Side-chain preferences of an antibody Fv designed against RecO

The target is RecO from Bacillaceae, a DNA repair protein, and the sequence used here may represent just one domain of it. The site is a set of strands and their adjoining loops, where a largely hydrophobic patch lies among polar and charged side chains.

Target sequence: MLEKVKGIVLKTQEYGETHKIVTLFGEQTGKITAIARGANKPRSKMTAITQPFIYAENFLYLNARGLSTLQQGDVIDSFRGIREDIIKTAYAAYIAELTDKIMERHEADAFLFKQLYLTLKEYLRVKNQQFRL

The binder is an antibody Fv, starting from these variable domains: VH: QVQLVESGGGLVKPGGSLRLSCAASGFTFSKSDMTWIRQAPGQGLEWVSYIDDDGDTIYYADSVKGRFTISRDNAKNSLFLQMNSLRVEDTAVYYCARADLTKGFDVWGQGTTVTVSS VL: DIQMTQSPSSLSASVGDRVTITCRASQSVLLFLNWYQQKPGKAPKLLIYAASNLQSGVPSRFSGSGSGTDFTLTISSLQPEDFATYYCQQGYNLSSVTFGQGTRLEIK

Predicted complex (target, then binder):
Amino acid sequence: MLEKVKGIVLKTQEYGETHKIVTLFGEQTGKITAIARGANKPRSKMTAITQPFIYAENFLYLNARGLSTLQQGDVIDSFRGIREDIIKTAYAAYIAELTDKIMERHEADAFLFKQLYLTLKEYLRVKNQQFRL
Amino acid sequence: QVQLVESGGGLVKPGGSLRLSCAASGFTFSKSDMTWIRQAPGQGLEWVSYIDDDGDTIYYADSVKGRFTISRDNAKNSLFLQMNSLRVEDTAVYYCARADLTKGFDVWGQGTTVTVSS
Amino acid sequence: DIQMTQSPSSLSASVGDRVTITCRASQSVLLFLNWYQQKPGKAPKLLIYAASNLQSGVPSRFSGSGSGTDFTLTISSLQPEDFATYYCQQGYNLSSVTFGQGTRLEIK
């Protein structure tokens, strides 16, 4: 059954040459391991939603205790400022790894999810700069 | 009903060649990944090769690289294994199987026997 | 390559017994661990996929558990038709799939 899961990508890794394994922190589900078939192909429609730290509305064949299949999704927030700064990218990766380790039990945790979201949104976000030119 | 049927096995001398076929029915073959697995007499299972649904991605076990070629014809619902430069240690029952990235190998044929002997 | 080691290599048990077979991976395979049953002269049959998920048509006396490197197949009450060889298989490395060496379950 295709289900909708709002979640933040904690990490991705290549799976074969053309697929990705996506570790997703779902707001309502906790940690999900998903396979994104073809996500590593040059023109994949799933490229945007299979990037680390992307917050998206994901459409999956969900298996909470197994391997889910990520079919598609719509980006909610890409946290663009993180990608513009290598130091912020490093901190985001560290935070995501820490979150992944905390969640070894694979249970929903609305508080932890909110803390991750706020960290990515507020703490790591590049503030707007005013350019007089 | 979902079914896989292997054919093309036989007796061949070392250095010889054989071509195995696998006929699929009862499912959308062109949307399924496929694999070959073999089992030597009295031994366990050994993965041989993998091909994705459109044939663009192919993998081989190190023991068969350069000698075996997996291919598929989606119009004929057929999977193939071309085996060249055969060795005695290639003697086995060869199974084709449907592969699923989330469920492993969920449909198997009954196997075809390849014997490589002087 | 990821080596898959099963224990025990063989065991004898009686109908009604609880049986546990283990599979250890040389490195983490996450949940990419499947279990198969093979009877003599027959093709293997998928029992458990993704560590703990029961394949359709497989009796509920079969169960799987584990993640990462250590996995277990359990048969809660053996039936006569369960005497077979069991294999674990990792699909984490798609370019180098490996099976365990097998566990032969025999009638005591």

Binder residues are labelled HC for heavy chain or LC for light chain, and residues without a chain label belong to the target. Numbering runs sequentially along each chain and follows no antibody scheme. All structures and binding effects described here come from computation, not from experiment.

In the starting model, target Tyr15, Ile21, Ile35 and Leu67 form the patch, and LC Phe32 rests against all of them. Around it lie LC Leu30, LC Leu31, LC Ala50, LC Leu94, HC Leu101 and HC Thr102. HC Asp33 and HC Asp53 form salt bridges with target Arg37. Hydrogen bonds run from HC Tyr59 to the backbone of Glu17, from LC Asn53 to Asn63, from LC Tyr92 to Gln13, and from the backbone of LC Gly91 to Tyr15. Each trial is compared with the parent sequence, meaning the best design up to that point.

Trial 1, LC Ser52→His, leaves the modelled interaction essentially unchanged. The serine, in CDR-L2, only grazes target Arg65, and the histidine does the same. There seems to be room for a larger side chain here, but the ring gains nothing from it, and the starting design remains the parent.

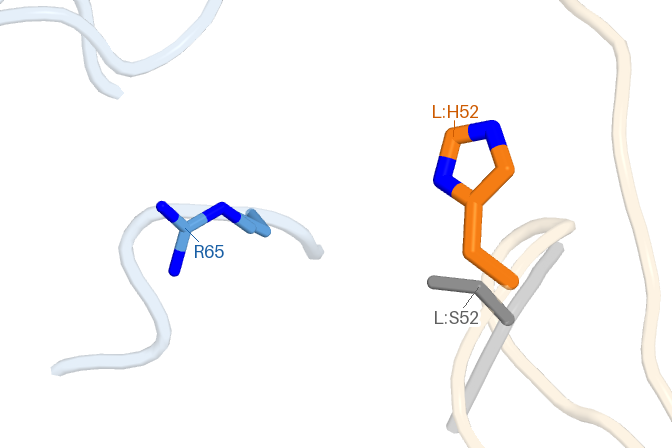
LC Ser52→His beside target Arg65, with the old side chain in gray, the new one in orange and the target in blue. Each close-up shows one of several predicted models, with close polar atoms joined by dashes; the text follows the consensus of the predictions, so the two can differ.

In trial 2, HC Tyr59→Arg is predicted to weaken binding greatly. The CDR-H2 tyrosine lies against target Glu17 and hydrogen-bonds to its backbone. Arginine stays in contact and forms a salt bridge with the glutamate, but the backbone bond is lost. New contacts elsewhere, including a salt bridge from HC Asp56 to target Lys41, do not rescue the design. A plausible reading is that a ring fastened to the loop's backbone is worth more than an ion pair between flexible side chains.

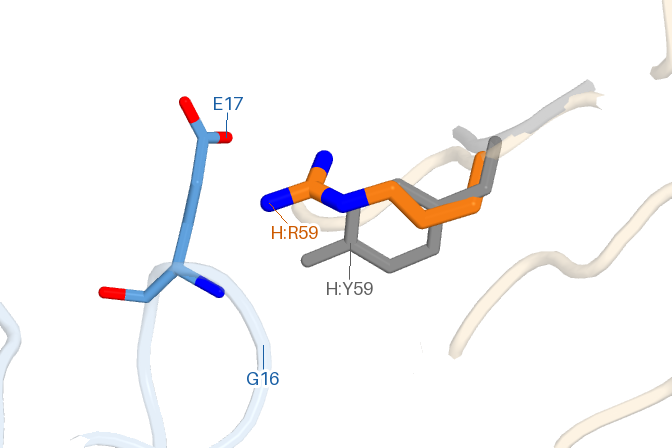
HC Tyr59→Arg with target Gly16 and Glu17.

Trial 3 combines HC Asp53→Glu + HC Thr102→Asn and is strongly disfavored by the calculation. The Fv can no longer be placed reliably on the target, so only the old contacts can guide us. Glutamate keeps the charge that pairs with Arg37 but carries it a methylene farther out, while asparagine removes the threonine methyl group from a residue that leans on Leu67. Either change could be responsible.

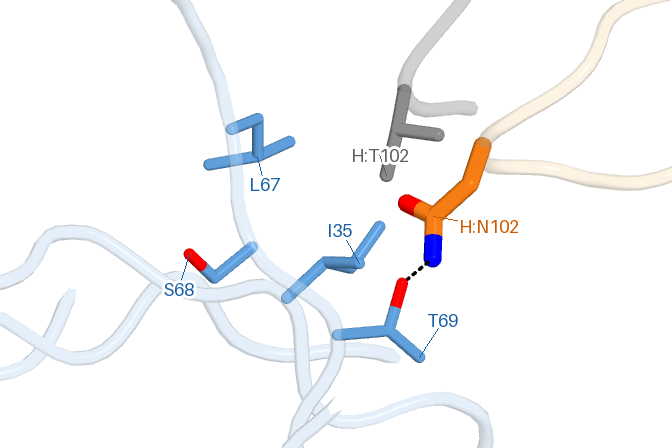
HC Thr102→Asn with target Ile35, Leu67, Ser68 and Thr69.

With LC Tyr92→Asn, trial 4 is expected to give a much weaker binder. This CDR-L3 tyrosine both hydrogen-bonds to target Gln13 and covers Ile21, and without it the model finds no dependable binding mode. Asparagine can make hydrogen bonds too, but it probably lacks the reach and the nonpolar surface to do these jobs.

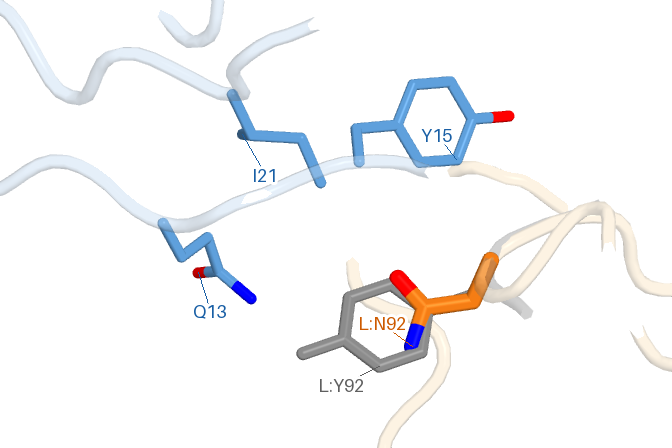
LC Tyr92→Asn overlaid on the parent pose, with target Gln13, Tyr15 and Ile21.

Trial 5 introduces LC Phe32→Asn + LC Leu94→Val, and the modelled interaction gets much weaker, leaving the orientation of the Fv uncertain. The first substitution puts a small amide where a CDR-L1 ring spanned the hydrophobic patch. The second shortens a CDR-L3 side chain that lay over target Tyr15 and Gly16. Losing the ring looks the more drastic change, although the trial cannot separate the two.

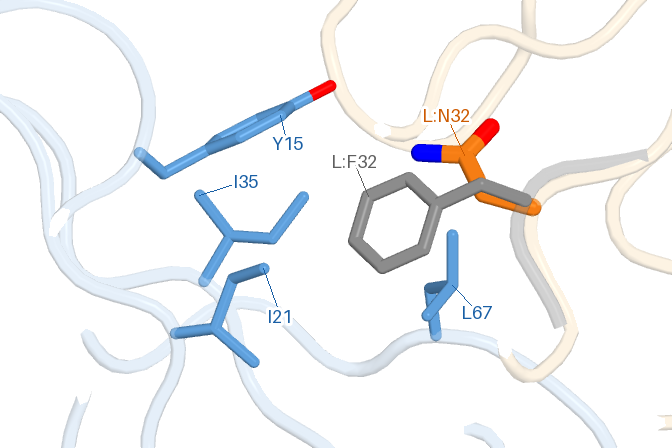
LC Phe32→Asn overlaid on the parent pose, with target Tyr15, Ile21, Ile35 and Leu67.

The calculation heavily disfavors LC Leu31→Glu in trial 6. The CDR-L1 leucine sits against target Gly66 and Leu67, and the variant has no well-defined placement. Presumably a carboxylate pays too much to shed its water against this stretch of loop, even with target arginines in the neighborhood.

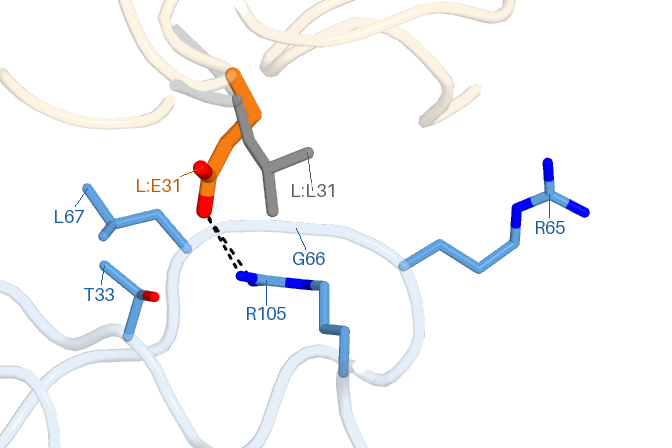
LC Leu31→Glu with target Thr33, Arg65, Gly66, Leu67 and Arg105.

Trial 7, HC Asp33→Met + LC Tyr49→Asn, is predicted to weaken binding sharply, and again no trustworthy complex emerges. Methionine cannot replace the salt bridge from CDR-H1 to target Arg37. LC Tyr49 is a framework residue that merely brushes Asn63, so the lost charge is the more obvious suspect, but removing a framework ring could also disturb the neighboring loops.

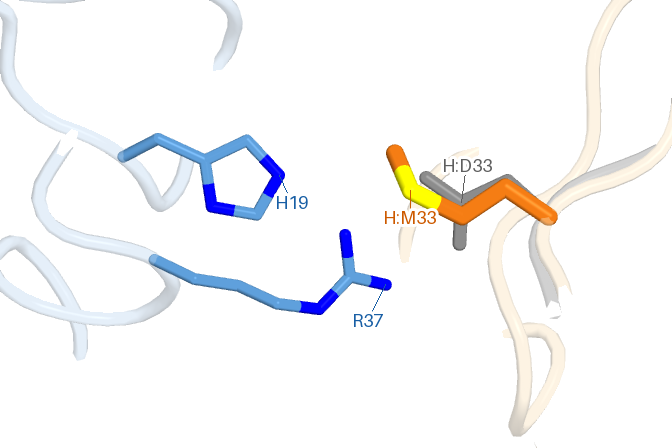
HC Asp33→Met overlaid on the parent pose, with target His19 and Arg37.

In trial 8, HC Leu101→Met + LC Gly91→Ala is expected to make a far weaker binder, with no reliable geometry to inspect. The CDR-H3 leucine fits against target Tyr15, His19 and Ile35, and methionine offers a longer, more flexible shape. LC Gly91 bonds to Tyr15 through its backbone, which alanine could in principle still do. Both changes border the same target tyrosine, and neither can be singled out.

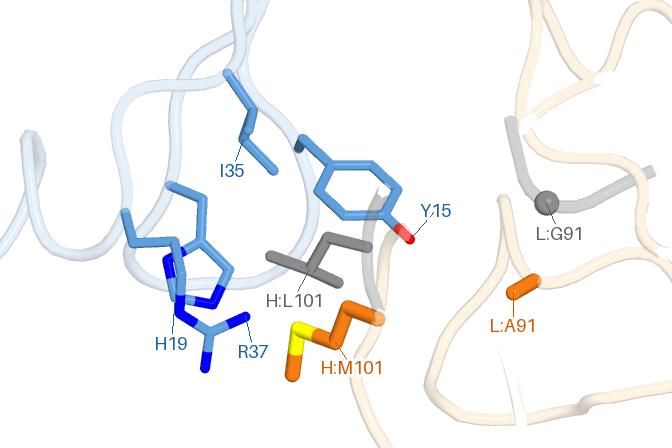
HC Leu101→Met + LC Gly91→Ala with target Tyr15, His19, Ile35 and Arg37.

Trial 9 makes LC Tyr49→Phe, with no appreciable effect on predicted binding. Either ring makes only glancing contact with target Asn63, so the hydroxyl appears dispensable. This says little about trial 7, where the whole ring was removed. The parent sequence keeps its tyrosine.

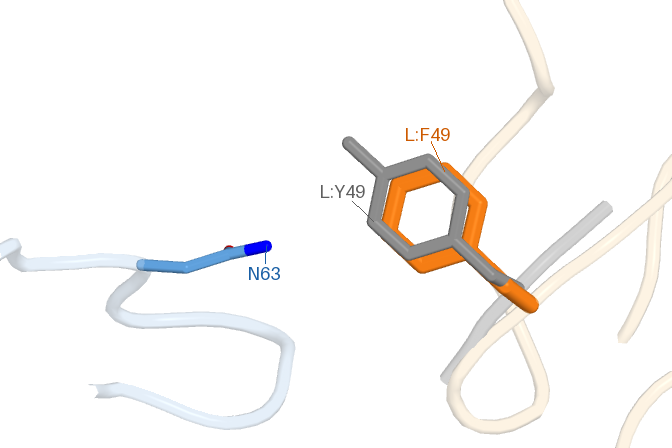
LC Tyr49→Phe beside target Asn63.

For HC Asp53→Ile + LC Phe32→Tyr in trial 10, the modelled interaction becomes far weaker and the docking is unresolved. Isoleucine removes a carboxylate from target Arg37, while tyrosine brings a hydroxyl to the hydrophobic patch, where it may find neither room nor a partner. Each is a credible cause, so this does not show that tyrosine would be rejected at LC position 32 on its own.

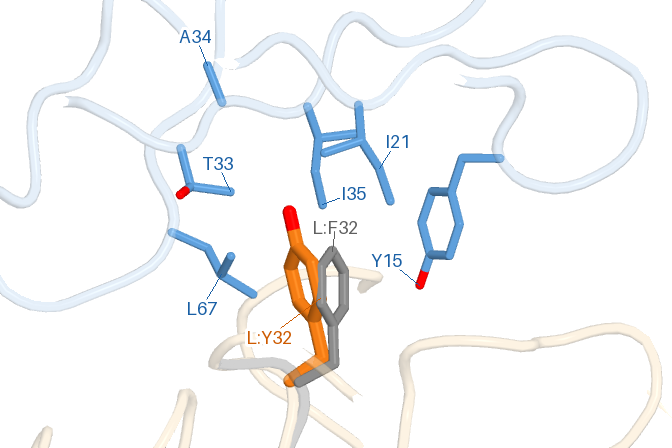
LC Phe32→Tyr overlaid on the parent pose, with target Tyr15, Ile21, Thr33, Ala34, Ile35 and Leu67.

Trial 11 changes two neighbors, LC Leu31→Asp + LC Phe32→Leu, and is strongly disfavored by the calculation. No convincing arrangement of the complex is found. Aspartate puts an acid beside target Gly66 and Leu67, echoing trial 6, and that may be explanation enough. Leucine keeps LC position 32 hydrophobic but offers less surface than the ring, and its own effect is unknown.

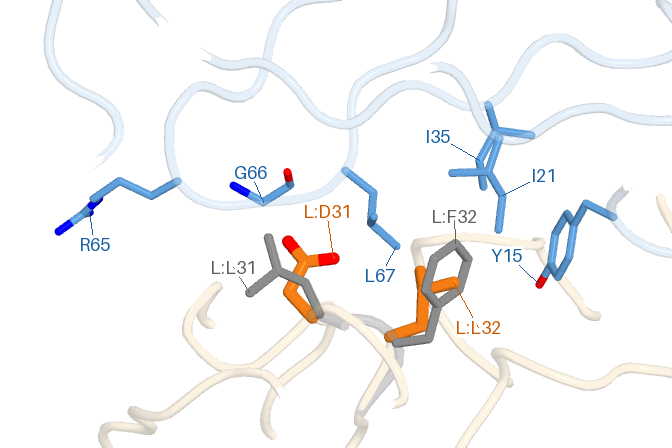
LC Leu31→Asp + LC Phe32→Leu overlaid on the parent pose, with target Tyr15, Ile21, Ile35, Arg65, Gly66 and Leu67.

In trial 12, HC Leu101→Ile is predicted to weaken binding severely, to the point that the model cannot settle on a placement. The two side chains are isomers, but isoleucine branches next to the backbone. That suggests the space among target Tyr15, His19 and Ile35, or the CDR-H3 conformation that reaches it, is sensitive to shape as well as hydrophobicity.

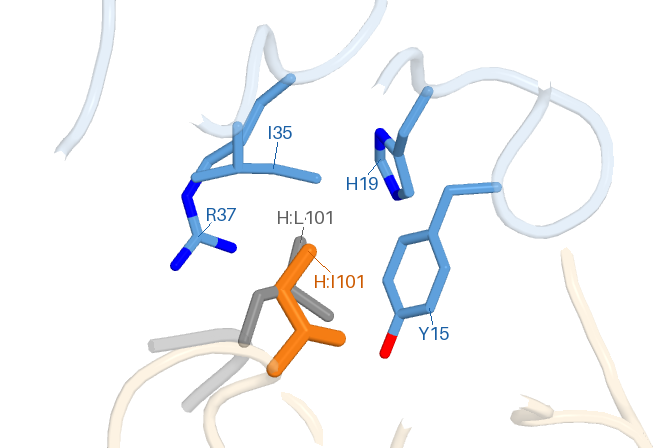
HC Leu101→Ile with target Tyr15, His19, Ile35 and Arg37.

Trial 13, HC Asp54→Thr + LC Tyr92→Phe, is expected to yield a much weaker binder, whose position on the target is also in doubt. The CDR-H2 aspartate makes only marginal contact with Lys41, though it may supply some electrostatic attraction. Phenylalanine retains a ring for Ile21 but cannot hydrogen-bond to Gln13. Together with trial 4, this is consistent with LC position 92 needing the complete tyrosine, but the accompanying substitution leaves the hydroxyl's role unproven.

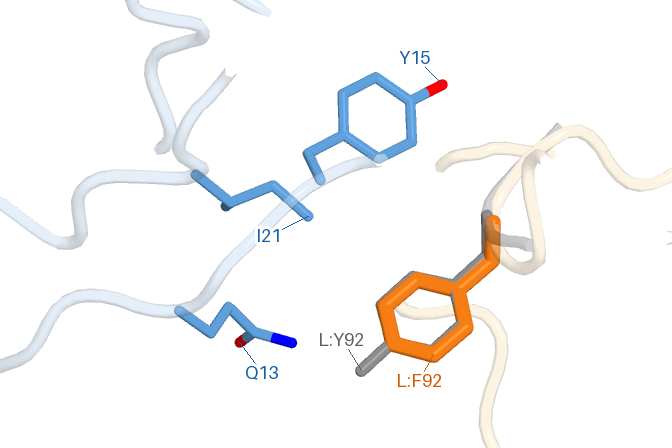
LC Tyr92→Phe overlaid on the parent pose, with target Gln13, Tyr15 and Ile21.

With LC Gly91→Tyr in trial 14, the modelled interaction gets stronger. The backbone hydrogen bond to target Tyr15 survives, and the new ring settles against Leu67. Nearby, LC Leu31 gives up its contact with Leu67, and HC Leu101 gains one with Arg37. The tyrosine probably fills space that glycine left empty, which also makes simple crowding by alanine an unlikely explanation for trial 8. This variant becomes the parent sequence.

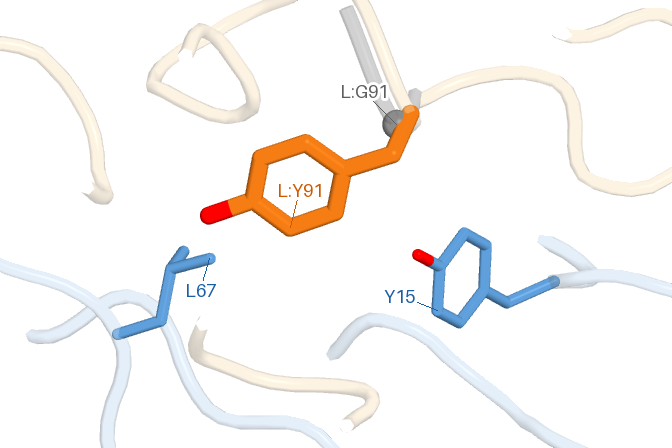
LC Gly91→Tyr with target Tyr15 and Leu67.

Trial 15 tests HC Leu101→Val on the new parent and is disfavored by the calculation. Valine still reaches target Tyr15, Ile35 and Arg37 but loses His19, as might be expected of a shorter side chain. Like isoleucine, it branches next to the backbone. Its penalty is milder than that in trial 12, but the parents differ, so the two cannot be compared directly. Leucine stays.

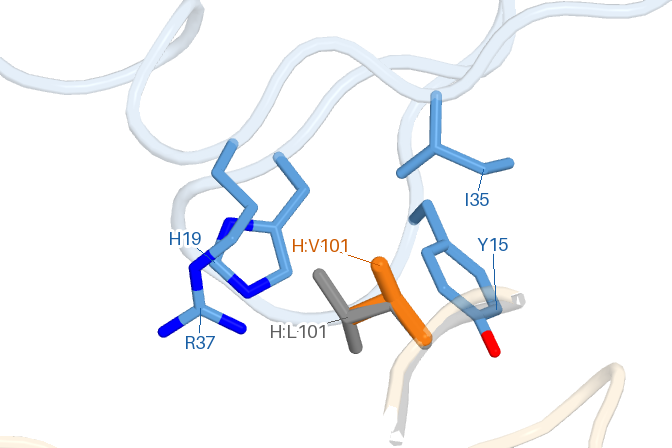
HC Leu101→Val with target Tyr15, His19, Ile35 and Arg37.

In trial 16, HC Tyr59→Gln + LC Leu31→Val is predicted to weaken binding considerably. Glutamine hydrogen-bonds to target Glu17, but the ring contact and the bond to the backbone are gone. LC Leu31, which in this parent lies against Gly66 and Arg105, gives way to a valine that touches Leu67 instead, and LC Leu30 loses contact with Ile21. The result fits the preference for tyrosine seen in trial 2, though the altered CDR-L1 contacts could matter just as much.

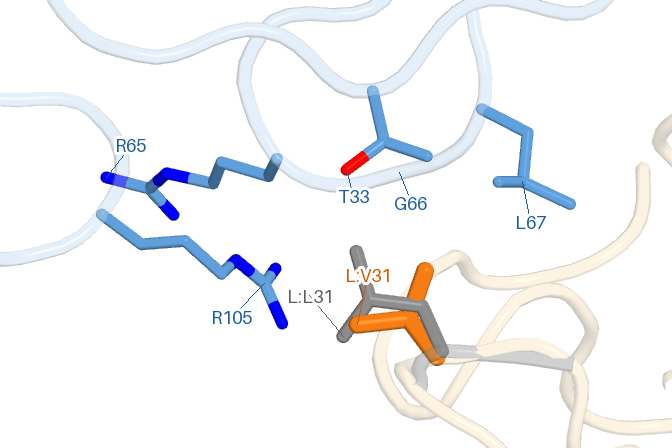
LC Leu31→Val with target Thr33, Arg65, Gly66, Leu67 and Arg105.

Trial 17 pairs LC Leu30→Arg + LC Ser52→Glu, and the result is expected to be a stronger binder. Arginine trades the leucine's contact with target Ile21 for hydrogen bonds to Gln13 and Thr23, despite coming close to the positive charge of Lys11. Glutamate lies along Arg65 and forms a salt bridge with it, which neither serine nor histidine did. HC Thr102 also gains contact with Ile35, and LC Tyr92 fits more closely against Gln13. Both substitutions plausibly help by engaging polar groups around the patch, but their contributions cannot be separated. They are carried forward together.

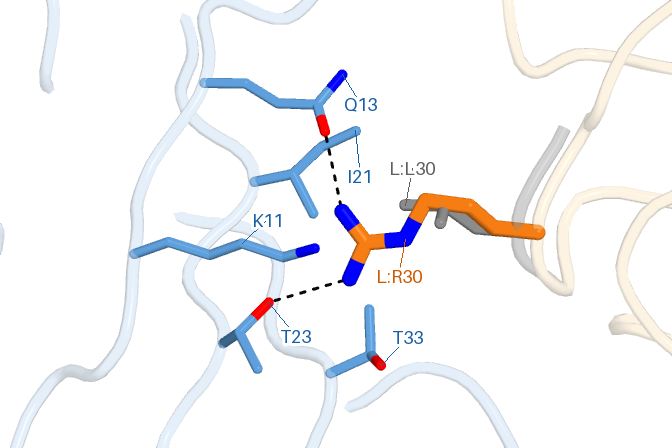
LC Leu30→Arg with target Lys11, Gln13, Ile21, Thr23 and Thr33.

The best design overall therefore carries LC Leu30→Arg + LC Ser52→Glu + LC Gly91→Tyr, with the heavy chain unchanged. Its interface is modelled with confidence, and it is predicted to bind far more strongly than the starting design.

Final sequence: VH: QVQLVESGGGLVKPGGSLRLSCAASGFTFSKSDMTWIRQAPGQGLEWVSYIDDDGDTIYYADSVKGRFTISRDNAKNSLFLQMNSLRVEDTAVYYCARADLTKGFDVWGQGTTVTVSS VL: DIQMTQSPSSLSASVGDRVTITCRASQSVRLFLNWYQQKPGKAPKLLIYAAENLQSGVPSRFSGSGSGTDFTLTISSLQPEDFATYYCQQYYNLSSVTFGQGTRLEIK

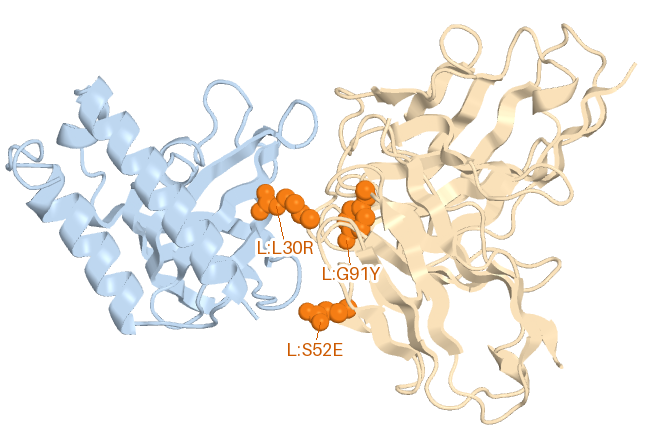
The whole final complex, with the target in pale blue, the binder in pale orange and the side chains that differ from the start as orange spheres.

For this target, the predictions favor close, well-shaped hydrophobic cover over Tyr15, Ile21, Ile35 and Leu67. That means leucine at HC 101 and LC 31 and tyrosine at LC 91, alongside LC Phe32, LC Ala50, LC Leu94 and HC Thr102. They also favor tyrosines at HC 59 and LC 92, which combine ring contact with hydrogen bonds to the Glu17 backbone and to Gln13.

Around the patch, the favored design keeps HC Asp33 and HC Asp53 on Arg37 and LC Asn53 on Asn63, and adds LC Glu52 for Arg65 together with LC Arg30 for Gln13 and Thr23. The case for the two aspartates, LC Phe32, LC Leu94 and HC Thr102 rests on their contacts and on paired substitutions, since none was changed alone. Phenylalanine at LC 49 and histidine at LC 52 are tolerated without predicted gain. The calculations argue against an acid at LC 31, isoleucine or valine at HC 101, asparagine at LC 92, and giving up the HC 59 ring for a salt bridge.